# Nanobody design against an anti-sigma factor antagonist from Planctomycetota

Target sequence, possibly one domain of the protein: MQIDVQHHGAIPVVRAFGDLTGGNNTLLVDEVVKLLDQGKTRLVLDLSHVAFIGSLGIGDLVRVVTQANSMGGKVILAALSPFVDGVLKTTKLDRFFDVSPSVDEAVGRIGK

Starting nanobody, numbered sequentially like the target: EVQLVESGGGLVQAGGSLRLSCVASGIDIRLRALAWYRQPPGNERDWVATIFLDKTDYADSVKGRFTVSRDNAKNTLYLQMNSLEPEDTATYYCWDFVNAIWGQGTLVTVSS

Predicted structure:
């Protein structure tokens, strides 16, 4: 898995490429934690290039949302693939995450 | 080491109440994504309820009868089950989304 961080104004957009398998691969969590430590507590995760998510990958999403929330911030999950969206619905987490159909929509409303 | 231990199961008459406990160790349950699932005899595990951040959600079959809560001081998740029906007979499991682990389960038998 690879991570790219772009900024749309003051809002970081963390783009993940590859599978969210979690476990030994902590790259997503590490990059988000780094942004949170810099005071960038409101951010977007672009998951448009993520075709698969495993149980520990769900755990990573829970961890990043939890940590941002604990600092008074927010994470929006953007552009979910059909498979990833289906996993969130099957595990009943879709109602707990803030999900956006696109990065642009997420950036437009997270700044408010 | 992360561990979840369920307890409080037993035999109860229809219409009765029971409170299940899930004691966590190795994690702090504040703001964690935790769920209750149940496995009726001879069937697949079914989702019952989830608590994440300040929000809760329930399966339609248990809404209004079951309440999930947590006691941060005891690091314990609860499931209060009221108006129990024979169809609620199952082994009940606690699930931690971050570590992708189950507890050992606690059996609830509801007699008519």
């Amino acid at each position: 898995m690879q991570i790219d961080v772009q900024h749309h104004g003051a809002i970081p957009v963390v783009r993940a490429f590859g599978d969210l398998t979690g476990g030994n691969n902590t790259l997503l969590v590490d990059e988000v934690v780094k942004l949170l430590d810099q005071g960038k507590t409101r951010l977007v995760l672009d998951l448009s290039h993520v075709a698969f998510i495993g149980s520990l990958g769900i755990g990573d999403l829970v961890r990043v949302v939890t940590q941002a929330n604990s600092m008074g911030g927010k994470v929006i999950l953007a552009a979910l693939s059909p498979f990833v969206d289906g996993v969130l619905k099957t595990t009943k987490l879709d109602r707990f995450f803030d999900v956006s159909p696109s990065v642009d929509e997420a950036v437009g409303r997270i700044g408010k | 080491e992360v561990q979840l231990v369920e307890s409080g199961g037993g035999l109860v008459q229809a219409g009765g109440s029971l409170r299940l406990s899930c004691v966590a160790s190795g994690i702090d349950i504040r703001l964690r994504a935790l769920a209750w699932y149940r496995q009726p005899p001879g069937n697949e595990r079914d989702w019952v309820a989830t608590i994440f951040l300040d929000k809760t959600d329930y399966a339609d079959s248990v809404k209004g009868r079951f309440t999930v809560s947590r006691d941060n001081a005891k690091n314990t998740l609860y499931l209060q089950m009221n108006s129990l029906e024979p169809e609620d007979t199952a082994t009940y499991y606690c699930w931690d989304f971050v570590n992708a682990i189950w507890g050992q389960g606690t059996l609830v038998t509801v007699s008519s």

All structures and effects described here come from computation, and none has been verified by experiment.

## 1. D57M+N99V

After D57M+N99V, the binder is expected to bind about as before, and the starting design remains the current lead. In CDR2, methionine gives up the salt bridge to target R95 but lies against R95 and target F96. CDR3 position 99 only grazes target L56 with either residue. Nonpolar contact may make up for the lost charge pair.

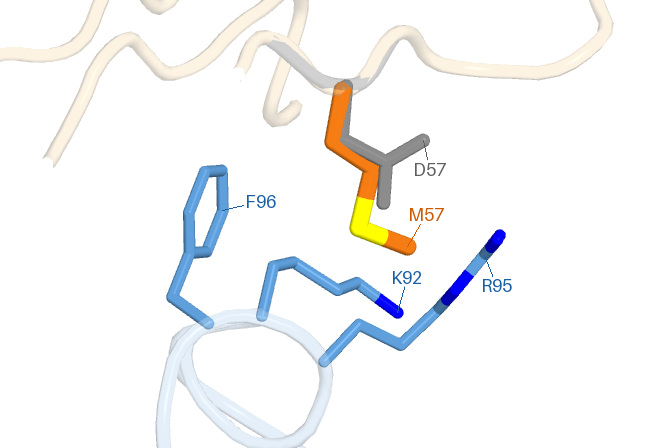
D57M near target K92, R95 and F96, with the old side chain gray, the new one orange and target residues blue. Dashes in these pictures mark polar contacts in a single prediction; the text counts only contacts that most of the models share.

## 2. L31M+F52Y

The interface after L31M+F52Y is plausibly far less stable. In the current lead, CDR1 residue L31 meets target T66 through packing and a backbone hydrogen bond, while CDR2 residue F52 sits on target V62, V65, F96 and F97. The mutant has no reliable placement. A hydroxyl may suit that hydrophobic patch poorly, though methionine could also be responsible.

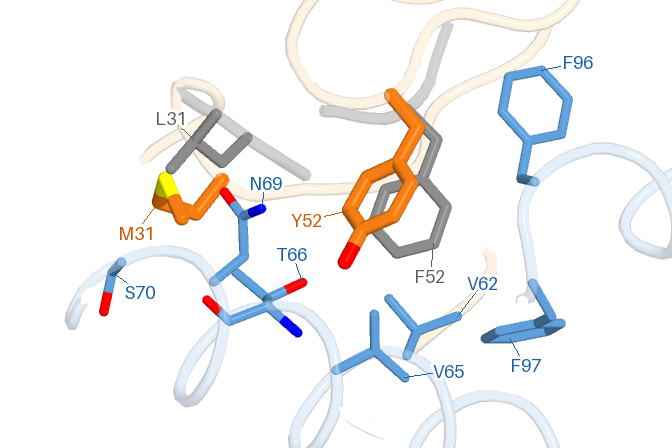
L31M+F52Y overlaid on the earlier pose, near target V62, V65, T66, F96 and F97.

## 3. F52L+L53G

In simulations, the F52L+L53G mutant is predicted to bind far less favorably than the current lead. Leucine at 52 touches target T66 and F96 but loses target V62, V65 and F97. Glycine at 53 drops the contact with target N69. Both substitutions shrink CDR2 side chains, probably leaving this surface poorly covered.

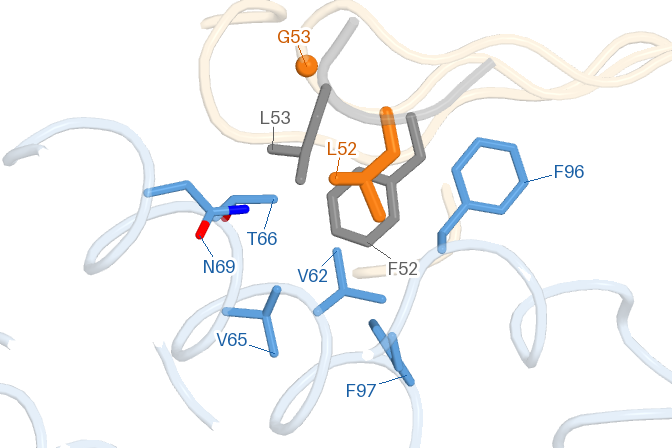
F52L+L53G near target V62, V65, T66, N69, F96 and F97.

## 4. F97V+A100S

After F97V+A100S, the binder is expected to bind much more loosely. In the current lead's CDR3, F97 rests on target L93 and A100 brushes target S55 and L56. The model cannot place the mutant with confidence. Valine may be too short to reach L93, but its effect cannot be separated from the serine's.

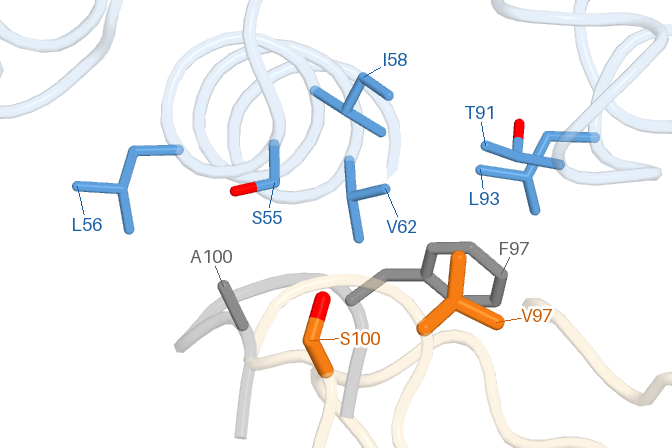
F97V+A100S near target S55, L56, T91 and L93.

## 5. D57N+A100G

The interface after D57N+A100G is plausibly much less stable. Asparagine replaces the salt bridge to target R95 with a hydrogen bond and lies against R95 and target F96. Glycine loses the faint contact with target S55 and L56. These modest changes hardly explain so large a drop; added flexibility in CDR3 is one possibility.

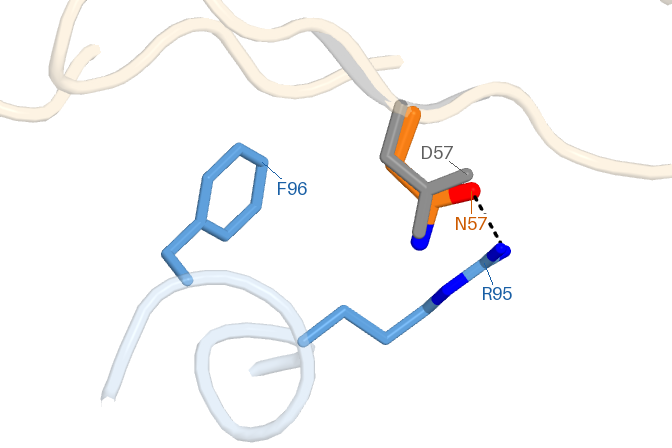
D57N beside target R95 and F96.

## 6. N99L

In simulations, the N99L mutant is predicted to bind more favorably, and it becomes the current lead. Position 99 only grazes target L56 before and after, so the contacts do not explain the gain. Leucine may suit that nonpolar neighbor better than an amide does, or it may help shape CDR3.

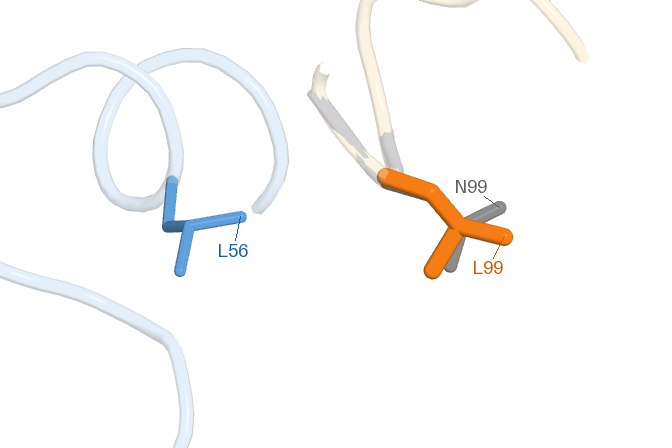
N99L beside target L56.

## 7. F52M+L99T

After F52M+L99T, the binder is expected to bind much as before, and neither substitution is kept. Methionine retains the ring's contacts with target V62, V65, F96 and F97 and adds target T66. Binder L31 gains a backbone hydrogen bond to T66, binder L53 also reaches T66, and binder V98 meets target G59. Threonine at 99 stays marginal to target L56. A long, flexible, nonpolar chain seems able to stand in for phenylalanine.

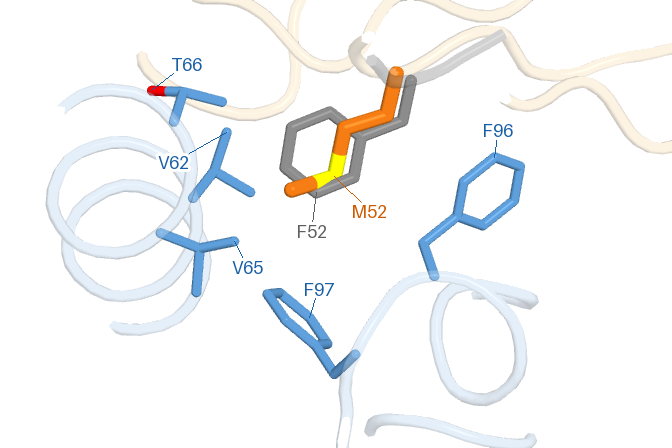
F52M among target V62, V65, T66, F96 and F97.

## 8. L31R+F52W

The interface after L31R+F52W is plausibly more stable, and both substitutions enter the current lead. Tryptophan keeps target V62, V65, F96 and F97, extends to target L93 and hydrogen-bonds to target T66. Position 31 moves from T66 to target S70, farther along the helix. The indole appears to fill more of the hydrophobic patch while offering its NH to a polar neighbor, though this mutant alone cannot divide the credit.

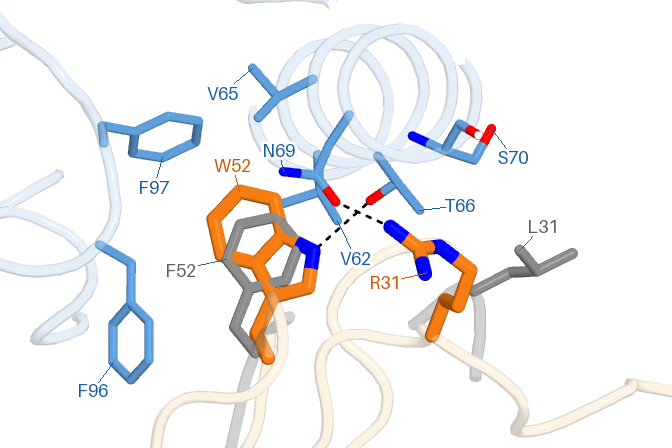
L31R+F52W near target V62, V65, T66, S70, F96 and F97.

## 9. R31F+L99F

In simulations, the R31F+L99F mutant is predicted to bind much less favorably than the current lead. Position 31 leaves target S70 for target T66, where it packs and makes a backbone hydrogen bond. Phenylalanine at 99 still only skims target L56. A ring may suit the polar stretch of helix less well than arginine, or it may disturb CDR3.

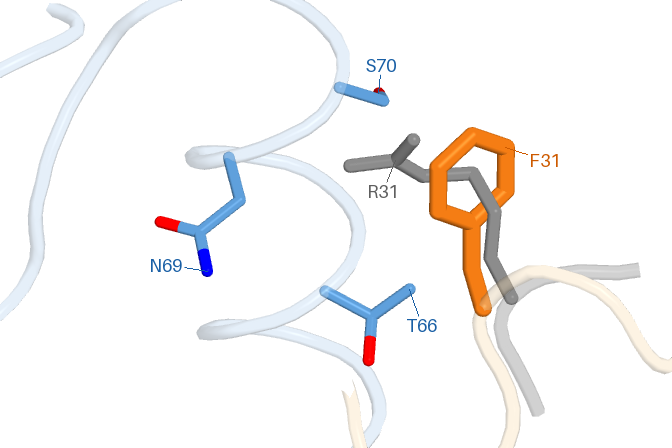
R31F near target T66, N69 and S70.

## 10. T50D+F97L

After T50D+F97L, the binder is expected to bind far more loosely, with no dependable pose. In the current lead, CDR2 residue T50 touches target F96 and binder F97 touches target L93. Burying a carboxylate against an aromatic ring is usually costly, and leucine offers L93 less surface. Either could account for the loss.

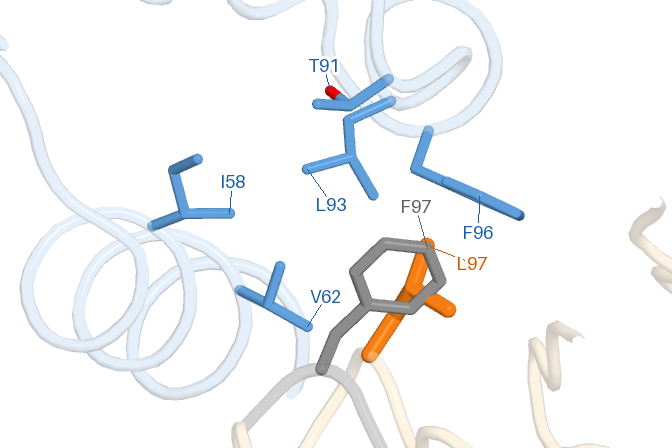
F97L near target V62, T91, L93 and F96.

## 11. T56D+V98P

The interface after T56D+V98P is plausibly far less stable. In CDR3, position 98 leaves target V62 and R63 and only brushes target T91 and L93. Aspartate at 56 loses a faint contact with target F96, and binder R31 comes off target S70. Such scattered changes suggest a shifted binder, perhaps because proline reshapes the loop.

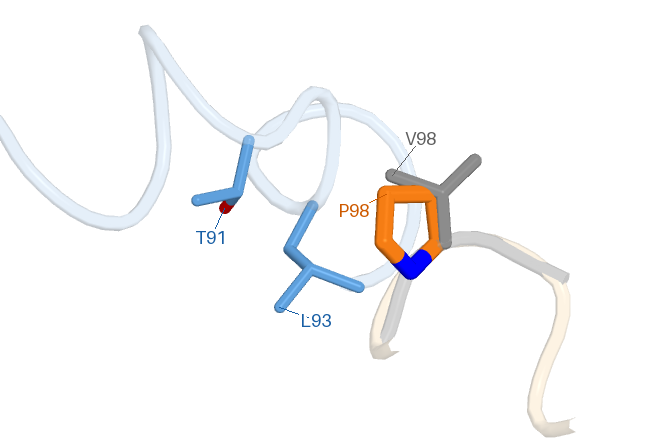
V98P near target T91 and L93, with the earlier binder overlaid on the new pose.

## 12. W52S+D57L

In simulations, the W52S+D57L mutant is predicted to bind far less favorably and has no trustworthy placement. Serine removes the indole that covers the hydrophobic patch and bonds to target T66, while leucine cannot form the salt bridge to target R95. Since mutant 1 tolerates a nonpolar residue at 57, serine is the likelier cause.

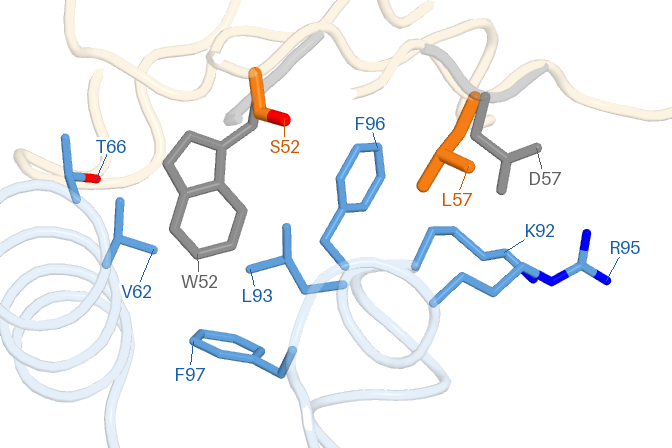
W52S+D57L overlaid on the earlier pose, near target V62, T66, L93, R95, F96 and F97.

## 13. R31L+L99T

After R31L+L99T, the binder is expected to bind much more loosely. Leucine at 31 returns from target S70 to target T66, and position 99 remains on the fringe of target L56. L99T is also present in mutant 7, with no net loss, which hints that arginine matters alongside W52. The backgrounds differ, however, so this is not a clean test.

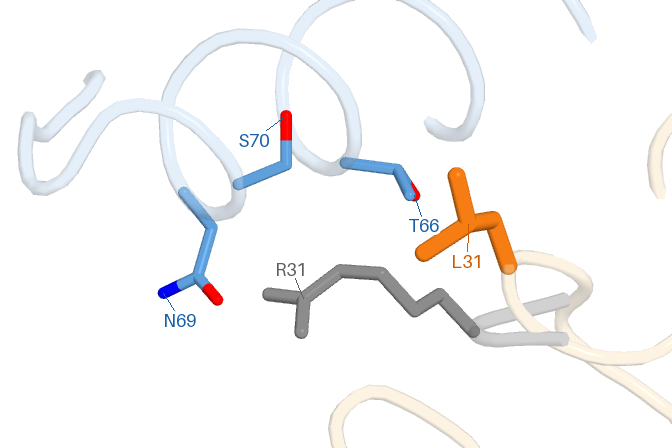
R31L near target T66, N69 and S70.

## 14. D57G

The interface after D57G is plausibly much less stable, and its geometry becomes uncertain. Glycine removes both the salt bridge to target R95 and the side chain lying against R95 and target F96. Given mutant 1, lost packing or a looser backbone is a better explanation than lost charge.

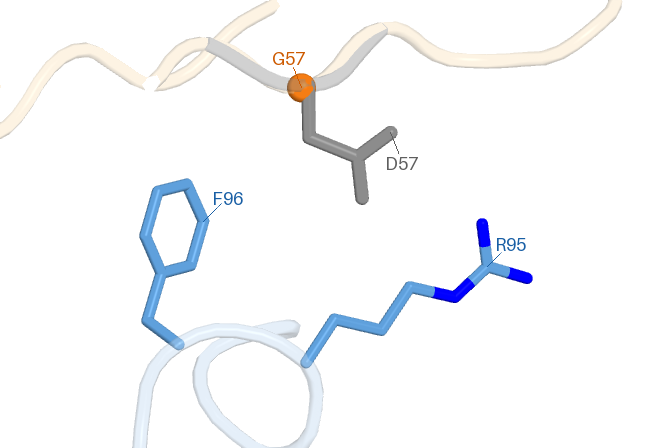
D57G overlaid on the earlier pose, beside target R95 and F96.

## 15. R31K+L53I

In simulations, the R31K+L53I mutant is predicted to bind much less favorably, with no convincing pose. In the current lead, R31 meets target S70, and L53 lies on target V65 and N69. Both substitutions are conservative, so the fit may depend on shape: lysine lacks the flat guanidinium group, and isoleucine branches closer to the backbone.

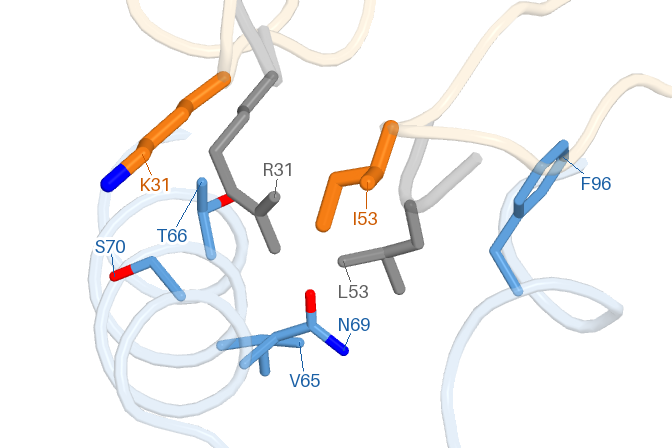
R31K+L53I overlaid on the earlier pose, near target V65, T66, N69 and S70.

## 16. W52M

After W52M, the binder is expected to bind more loosely. Methionine still touches target V62, V65, T66, F96 and F97, but loses target L93 and the hydrogen bond to T66. Binder R31 trades target S70 for a backbone hydrogen bond to T66, binder L53 gains T66, and binder A100 loses target S55. This single substitution shows that tryptophan itself contributes, probably through its reach and its NH.

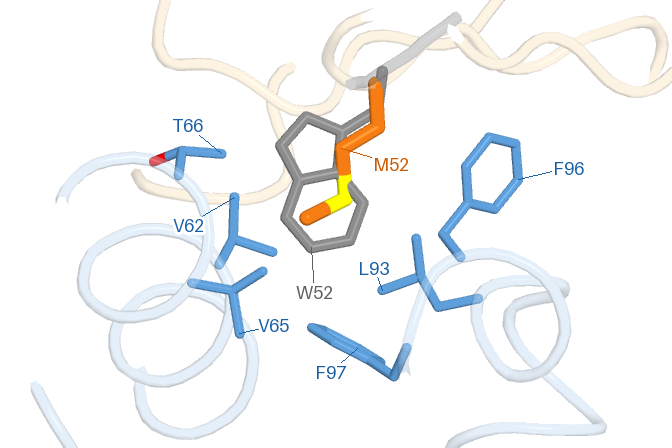
W52M among target V62, V65, T66, L93, F96 and F97.

## 17. D57A+F97Y

The interface after D57A+F97Y is plausibly more stable, and this mutant becomes the current lead. Tyrosine keeps target L93, adds contact with target T91 and hydrogen-bonds to the T91 backbone. Alanine still touches target R95 and F96 without the salt bridge, while binder A100 loses target S55. The new hydrogen bond is an appealing explanation, but neither substitution is tested alone.

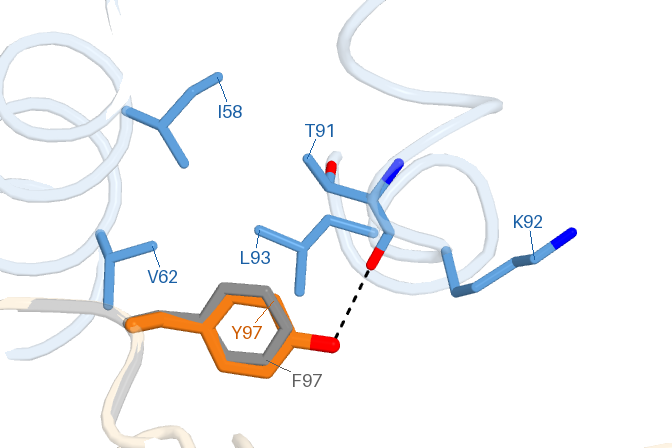
F97Y near target V62, T91, K92 and L93.

## 18. T50P+L53Y

In simulations, the T50P+L53Y mutant is predicted to bind far less favorably than the current lead and cannot be placed reliably. Proline replaces the threonine touching target F96 and may distort the strand leading into CDR2. Tyrosine may be too bulky for the place leucine occupies against target V65 and N69.

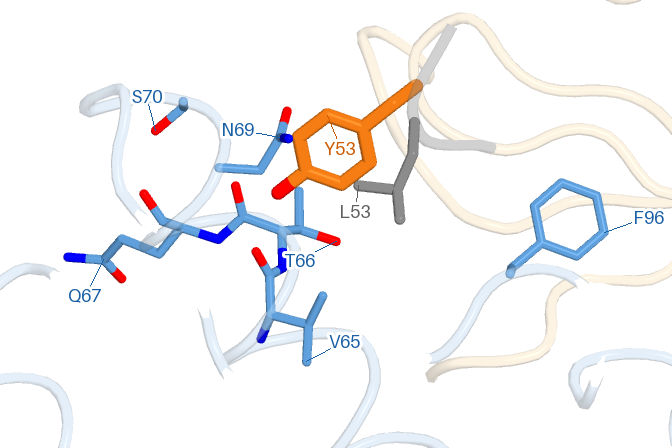
L53Y overlaid on the earlier pose, near target V65, T66 and N69.

## 19. W52D+T56Y

After W52D+T56Y, the binder is expected to bind much more loosely, again without a credible pose. Aspartate puts a small, charged group where tryptophan covers target V62, V65, L93, F96 and F97. That is the more probable cause, although a bulky tyrosine at 56, where threonine only skims F96, may contribute.

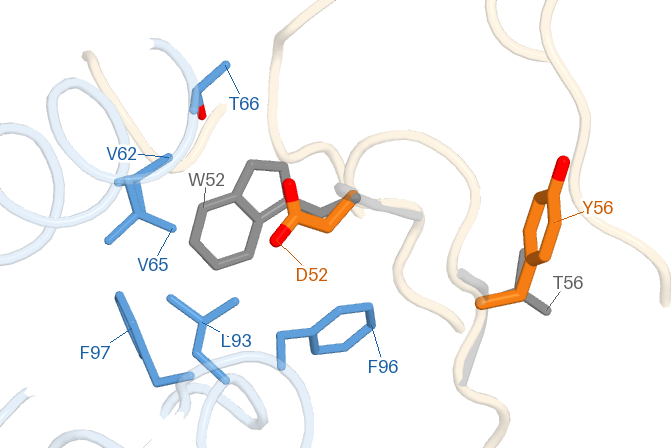
W52D+T56Y overlaid on the earlier pose, near target V62, V65, L93, F96 and F97.

## The final design

The best design is mutant 17, which carries L31R+F52W+D57A+F97Y+N99L. It is predicted to bind far better than the starting nanobody, with a confidently modelled interface.

Final sequence: EVQLVESGGGLVQAGGSLRLSCVASGIDIRRRALAWYRQPPGNERDWVATIWLDKTAYADSVKGRFTVSRDNAKNTLYLQMNSLEPEDTATYYCWDYVLAIWGQGTLVTVSS

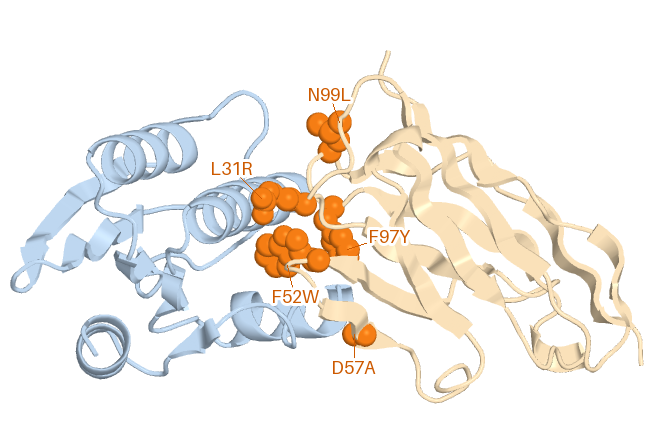
The final complex, with the target pale blue, the binder pale orange and side chains that differ from the start as orange spheres.

## What the predictions favor

The site centers on a hydrophobic patch formed by target V62 and V65 on a helix and target L93, F96 and F97 on a loop. The predictions favor tryptophan at binder position 52, covering this patch and hydrogen-bonding to target T66. Phenylalanine and methionine are workable, whereas mutants with leucine, tyrosine, serine or aspartate there fare badly, each alongside another substitution.

Binder position 97 appears to need an aromatic ring against target L93, with tyrosine also reaching the backbone of target T91. Binder position 57 seems to need a side chain against target R95 and F96, but not a charge: alanine serves, and glycine should be avoided.

Around this core, the favored binder has R31 at target S70, L53 on target V65 and N69, and V98 on target V62. Its T50 and K55 meet target F96, and framework W47 meets target K92. Leucine is preferred to asparagine at binder position 99, despite minimal contact.

The predictions argue against proline at binder positions 50 and 98, glycine at 53 and 100, and aspartate beside the hydrophobic patch, and for caution with even conservative changes at 31 and 53. These warnings come from paired substitutions, so they are less certain than the single-substitution results at 52, 57 and 99.